# Mutating a nanobody against a gamma-butyrobetaine hydroxylase-like domain

The target is a gamma-butyrobetaine hydroxylase-like N-terminal domain-containing protein from unclassified Chloroflexota, possibly one domain of a longer chain. Its site spans a strand, helices and loops, with many nonpolar side chains and some charged ones.

Target sequence: MHADRGAGTLEIEWPDGHRTVYDAPTLRWLCPCASCRGEAGMPGWLDSNPTLTPEQTRLVDAVLVGSYALCPTWADGHHTGIYPFERLREACPCPEDVARRAAAAEGGRR

Starting nanobody (VHH): EVQLAESGGGLVEPGGSLRLSCAASGRISFFRLLGWGRQAPGKQRELVATIMVVNTPYYVDSVKGRFTISRDNAKNTVYLQMNSLKPEDTAVYYCNAEYVRVGGSGRDSWGQGTQVTVSS

The two are predicted to dock like this:
Amino acid sequence: MHADRGAGTLEIEWPDGHRTVYDAPTLRWLCPCASCRGEAGMPGWLDSNPTLTPEQTRLVDAVLVGSYALCPTWADGHHTGIYPFERLREACPCPEDVARRAAAAEGGRR
Amino acid sequence: EVQLAESGGGLVEPGGSLRLSCAASGRISFFRLLGWGRQAPGKQRELVATIMVVNTPYYVDSVKGRFTISRDNAKNTVYLQMNSLKPEDTAVYYCNAEYVRVGGSGRDSWGQGTQVTVSS
């Protein structure tokens, strides 16, 4: 698995050869931290579907957390999101993964 | 929470073009990921294109180079420009919207669909 920060994007090449590209605003919307996503049934800030500012969606840096996650730093100073690679793979925006998530969400495979 | 309305389908000859539109409305006013899927008779629905917030697109190989997805965030509308249409593109086309904080199942919404028929 290899991750590379480009001009406003994050690219990840997975061990199986699959490639994931996130633009910075999409990555910010995936932030798993307690403030953004909430916890223990409490809604997070992003649950209100807010309008994000350019600074909130501009990726300044991203660092590895152990061998399992990334921690982005945003232009607004936000840096509390620990994004596991497993989560980043599951949330891939490619059509195949969108279809997989949509099928699971329908529950029609009960 | 979300209503999706597709338009622009129709009957077209092979090699022709169509432009699909999908307007999103309802309680959710911003979508992280928009896309187009299609379902041909007797087949499972497949996503053919998706697009992120700043117009970063993904395509499946079968439509790459022929279809162009775009979005207008101010209007919460996603478009699919379909060129060089082939009979195998015949399907009902559905738009899909993913948004933040929907739990695993039920995280996305589909529209009602618009028929595209490519036939001589």

All structures and binding outcomes here come from computation rather than experiment. Residues are numbered sequentially along each chain, not by an antibody scheme. Each variant is compared with the parent sequence, the best design up to that point.

## Variant 1: M52R/N96H/G104A/S105D

These four mutations are predicted to impair binding severely. The binder's M52, in CDR2, originally lies against target V21, Y22, D23, T26 and P93, while the three CDR3 positions contribute little contact. The variant has no reliable pose. A charged arginine may suit this partly nonpolar patch poorly, but the mutations cannot be separated.

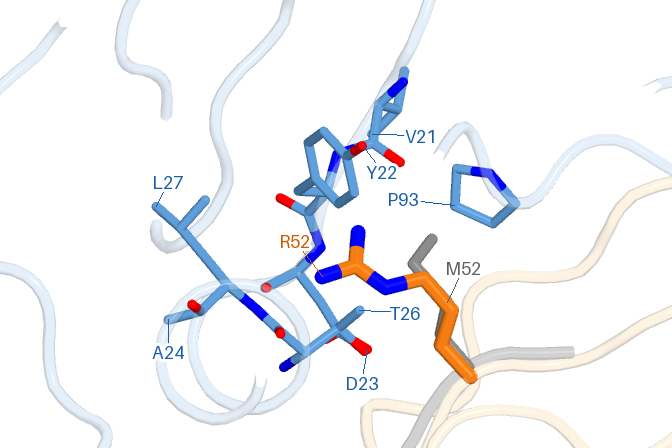
M52R laid onto the earlier pose near target V21, Y22, D23, T26 and P93, with the old side chain gray, the new one orange and target residues blue. These views use one predicted model apiece and draw its polar contacts as dashes; a bond that most other predictions lack is treated as absent in the text.

## Variant 2: M52G

With M52G alone, computed binding goes down sharply. Again no dependable pose emerges. Glycine removes the flexible, nonpolar side chain that spans the target's strand, T26 and P93, suggesting that methionine anchors the complex.

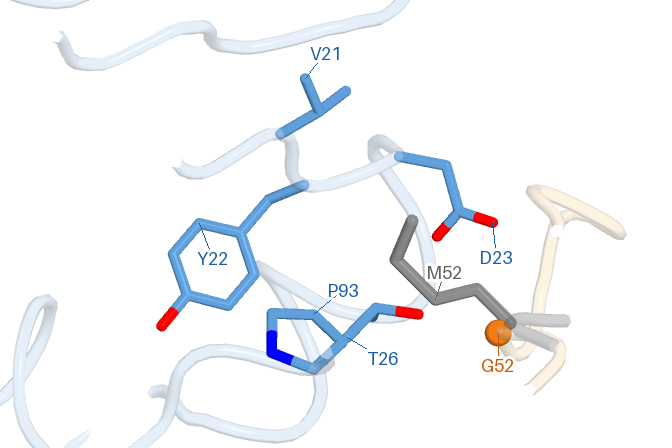
M52G laid onto the earlier pose, beside target V21, Y22, D23, T26 and P93.

## Variant 3: L33G

L33G is expected to reduce affinity greatly. This CDR1 leucine rests on target P93 and V98, and without it the binder cannot be placed with confidence. Its bulk probably fills a hydrophobic space or supports the loop.

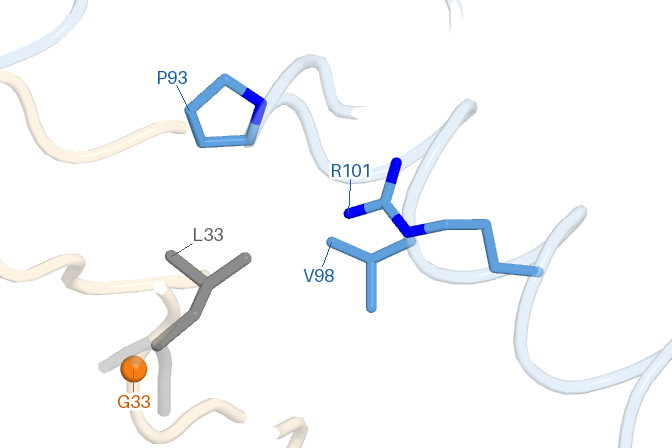
L33G laid onto the earlier pose, beside target P93, V98 and R101.

## Variant 4: Y58S

Y58S leaves predicted binding about the same. The CDR2 tyrosine hydrogen-bonds to the backbone of target V21 and covers V21, P93, C94 and P95, whereas serine only grazes the last two. The pose shifts, bringing binder V100 and V102 onto target L30, which may compensate. The parent sequence stays.

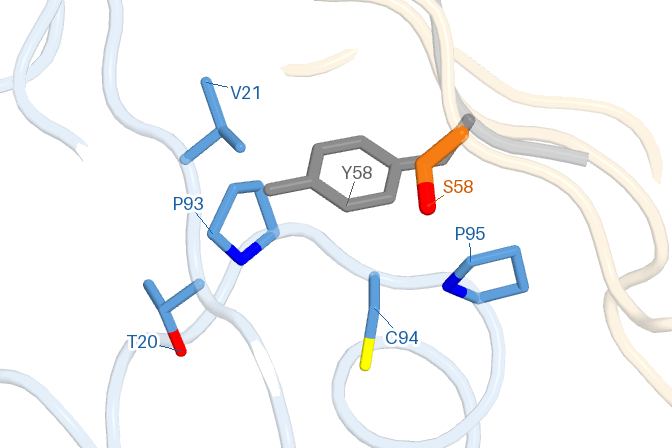
Y58S with target V21, P93, C94 and P95.

## Variant 5: V102P

V102P outperforms the parent sequence in silico. The CDR3 valine has no stable contact, but in a shifted pose proline meets target L30, P32 and R37, and binder V100 also reaches L30. The rigid ring plausibly holds the loop against this surface. V102P is carried forward.

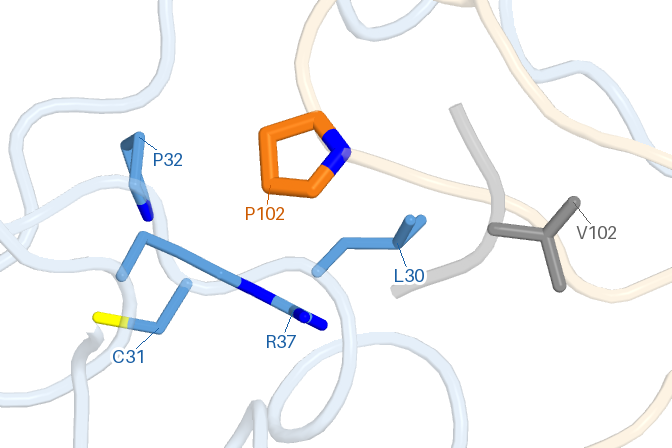
V102P with target L30, P32 and R37, the old binder laid onto the new pose.

## Variant 6: V53Y

V53Y is inferior by the score. Like valine, tyrosine at this CDR2 position touches target P25 and forms a backbone hydrogen bond to D23. Farther away, the binder's CDR3 loses contact with target L30 and P32, and binder R32 approaches the like-charged target R101. The larger ring may disturb the overall fit.

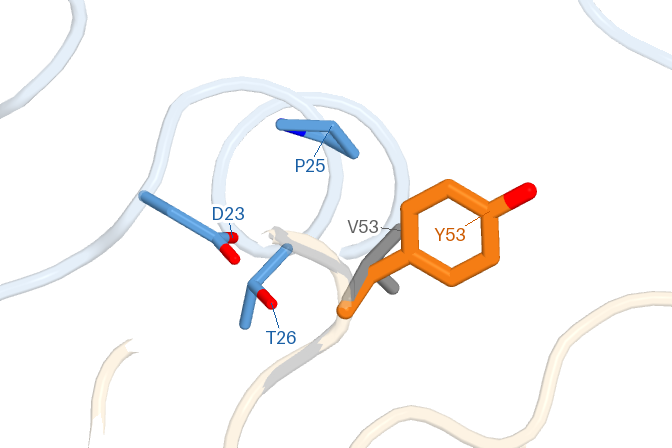
V53Y with target D23, P25 and T26.

## Variant 7: G103Y

Computed binding goes down with G103Y. The CDR3 glycine only brushes target R87 and E90, while tyrosine reaches P43 in a shifted pose. Binder V100 and P102 leave target L30, and P102 also leaves P32, so the new contact seems a poor trade.

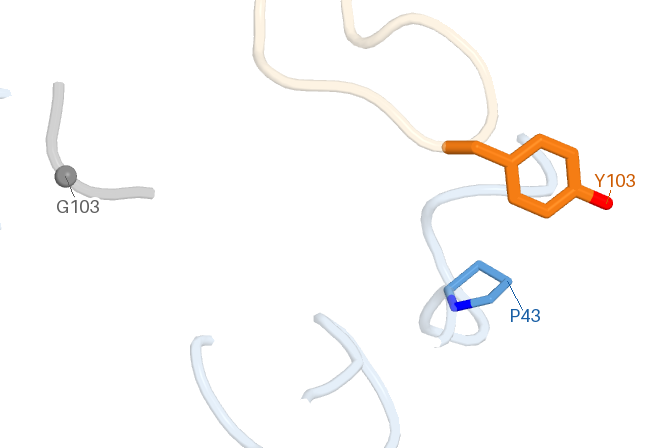
G103Y with target P43, the old binder laid onto the new pose.

## Variant 8: L33I/N55G/T56V/V100P

This combination is expected to enhance affinity. In CDR3, P100 keeps valine's backbone hydrogen bond to target W29 and its contact with L30, and adds packing against W29. In CDR2, V56 settles on target V21, which threonine only skims, while position 55 still makes no lasting contact. Binder I33 retains target P93 but loses V98.

Better nonpolar packing and a stiffer CDR3 are plausible causes, though no single mutation can be credited. All four enter the parent sequence.

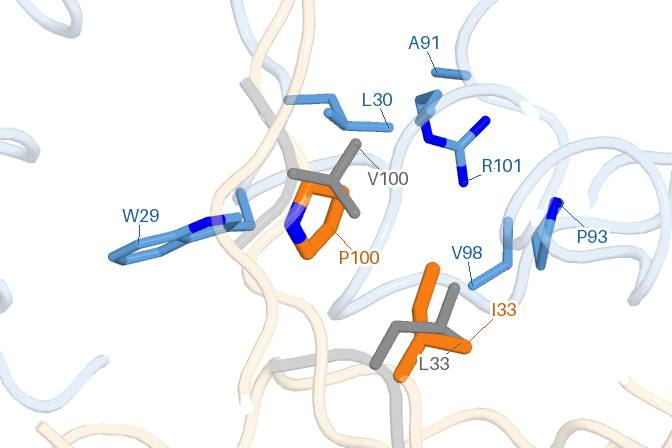
V100P and L33I with target W29, L30, P93 and V98.

## Variant 9: F31N/Y58N/P102Y/G103Y

The variant carrying these mutations underperforms in silico. In CDR1, N31 keeps target W29 and hydrogen-bonds to N49, but gives up P25 and L52. Binder N58 loses the bond to target V21 and contact with P93. Binder Y102 keeps target P32 but exchanges L30 and R37 for R87, and Y103 finds no steady partner. The backbone bond from binder P100 to target W29 also disappears. Any of these losses could contribute.

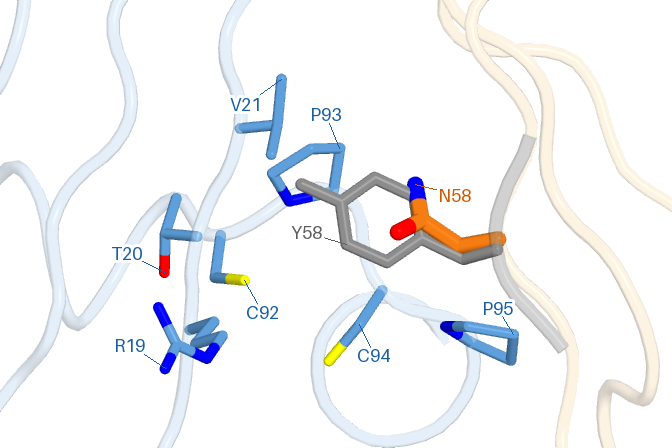
Y58N with target V21, P93, C94 and P95.

## Variant 10: M52G

In the current parent sequence, M52G is predicted to impair binding heavily. Methionine's contacts with target Y22, D23, T26 and P93 shrink to a faint touch on D23. The changes accumulated since variant 2 apparently cannot replace this anchor.

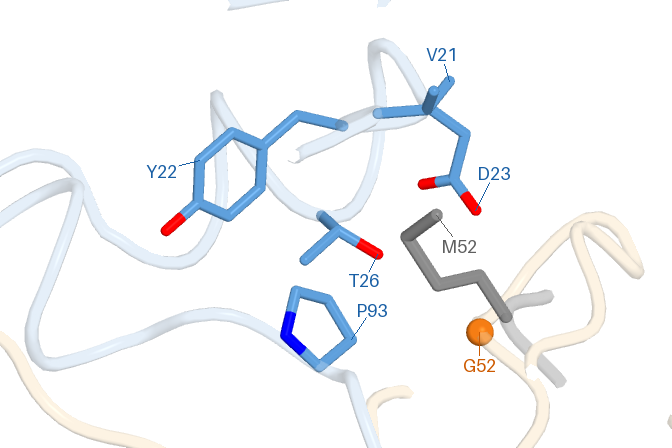
M52G with target V21, Y22, D23, T26 and P93.

## Variant 11: V54G

Computed binding goes up with V54G. Glycine surrenders valine's packing on target D23 and P25 but keeps the backbone hydrogen bond to D23. Binder V53 switches its backbone bond from target D23 to T26, and binder M52 regains target V21. Glycine's freedom may let CDR2 seat more comfortably, and V54G is kept.

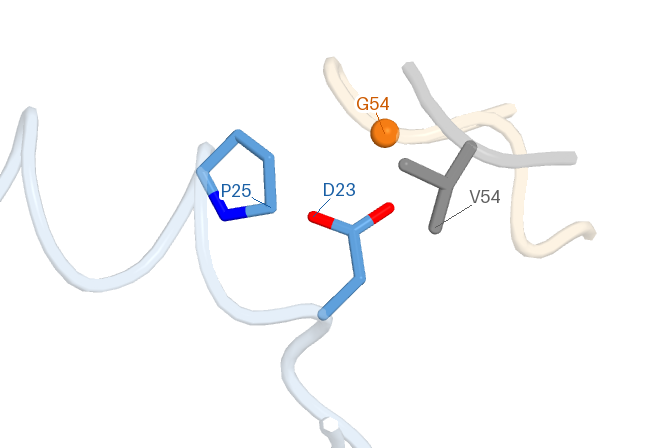
V54G with target D23 and P25.

## Variant 12: V53G

V53G is expected to reduce affinity. Valine lies against target P25 and T26 and bonds to T26 through its backbone, whereas glycine scarcely reaches D23 and T26. The backbone bond from binder V56 to target D23 is also lost. Together with V53Y, this suggests that the position needs a side chain of moderate size.

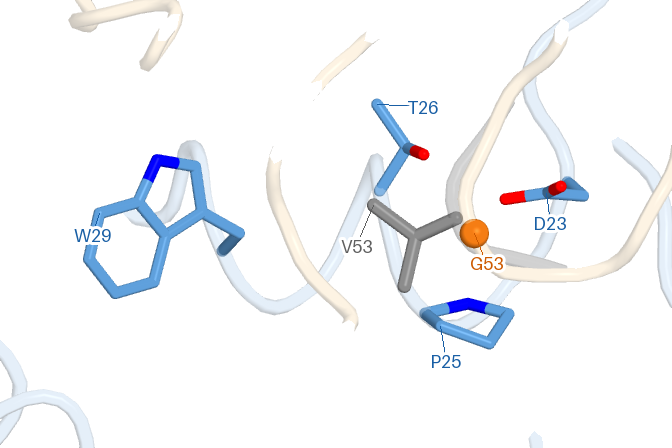
V53G with target D23, P25, T26 and W29.

## Variant 13: D108M

D108M scores about level with the parent sequence. The CDR3 aspartate touches target A102, and the longer methionine adds target V98 and R101. Binder F31 and P100, however, lose their packing on target W29, perhaps cancelling the gain. The mutation is not retained.

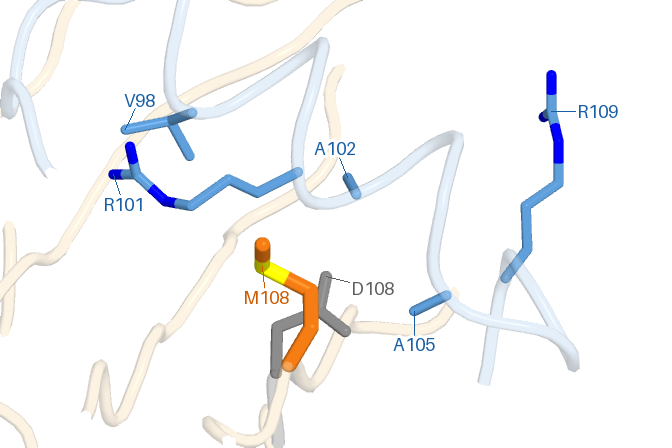
D108M with target V98, R101 and A102.

## Variant 14: F31S

Predicted binding hardly changes with F31S. Phenylalanine rests on target W29 and N49, while serine still touches W29 and hydrogen-bonds to N49. An aromatic ring seems unnecessary here, although the parent sequence keeps it.

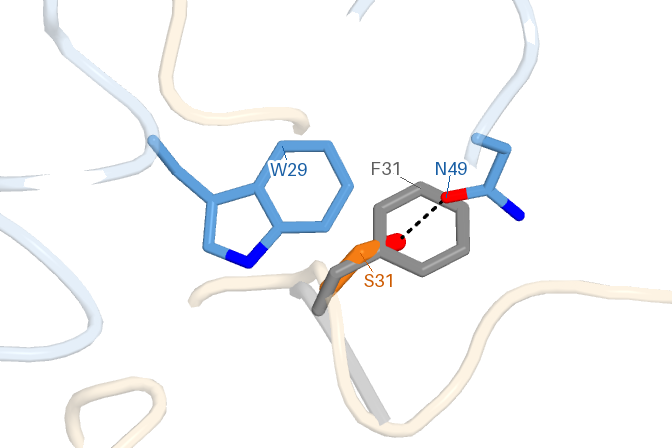
F31S with target W29 and N49.

## Variant 15: R101N

R101N makes no clear difference in silico. The binder's CDR3 arginine forms a salt bridge with target D47 but sits near the positive R37, while asparagine merely grazes target L30. Removing an attraction and a repulsion together may balance out. Arginine remains.

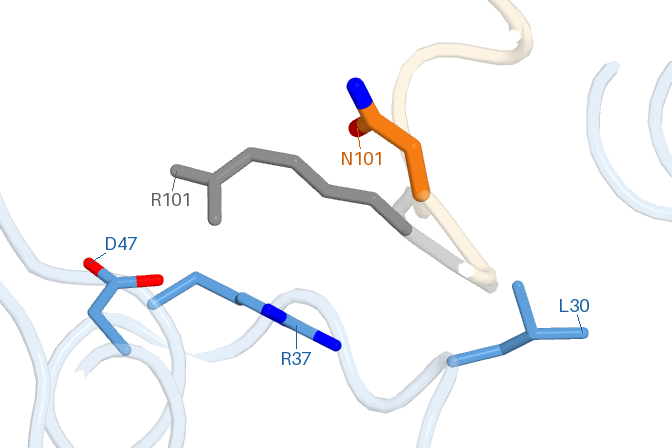
Binder R101N with target L30, R37 and D47.

## Variant 16: F31L/Y58S/E98S/G103S

Together these mutations are predicted to impair binding. Binder L31 preserves the contacts with target W29 and N49, but S58 loses the bond to target V21 and most of tyrosine's packing. In CDR3, S98 gives up the salt bridge to target R101, and S103 loses a faint contact with target R87. Y58S alone is neutral in an earlier background, so it cannot simply be blamed, and the combined losses may matter.

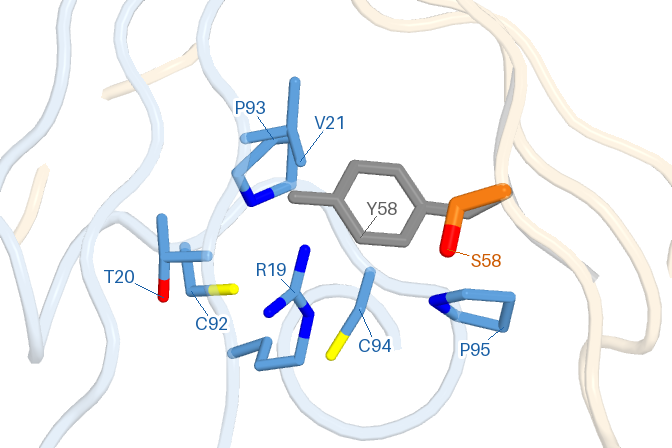
Y58S with target V21, P93, C94 and P95.

## What this target wants from a binder

The best design is variant 11, which carries L33I/V54G/N55G/T56V/V100P/V102P. It is far superior to the start by the score, and its interface is predicted with confidence.

Final sequence: EVQLAESGGGLVEPGGSLRLSCAASGRISFFRILGWGRQAPGKQRELVATIMVGGVPYYVDSVKGRFTISRDNAKNTVYLQMNSLKPEDTAVYYCNAEYPRPGGSGRDSWGQGTQVTVSS

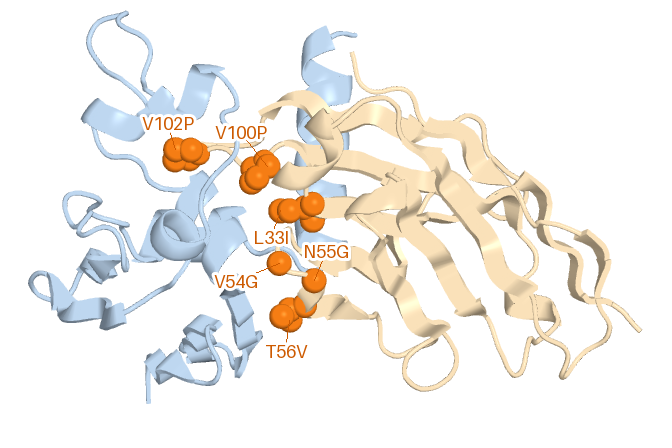
The final complex, with the target pale blue, the binder pale orange and side chains that differ from the start as orange spheres.

The predictions favor a CDR2 anchored by methionine at 52 and a compact valine at 53. Glycine is preferred to valine at 54, and the backbone of binder residues 54 to 56 hydrogen-bonds to target D23. In CDR3, they favor proline at 102 against target L30, P32 and R37. Proline at 100 packs on target W29 and L30, though its benefit is seen only in combination.

Binder L47, T50, Y58 and V60 cover the surface around target P95, and binder E98 pairs with target R101, but none is shown to be individually essential. Binder positions 31, 101 and 108 tolerate the single substitutions tried, and position 33 appears to need a nonpolar side chain such as leucine or isoleucine. The predictions argue against glycine at 33, 52 or 53, and against tyrosine at 53 or 103, where added bulk accompanies the loss of CDR3 packing on target L30 and P32.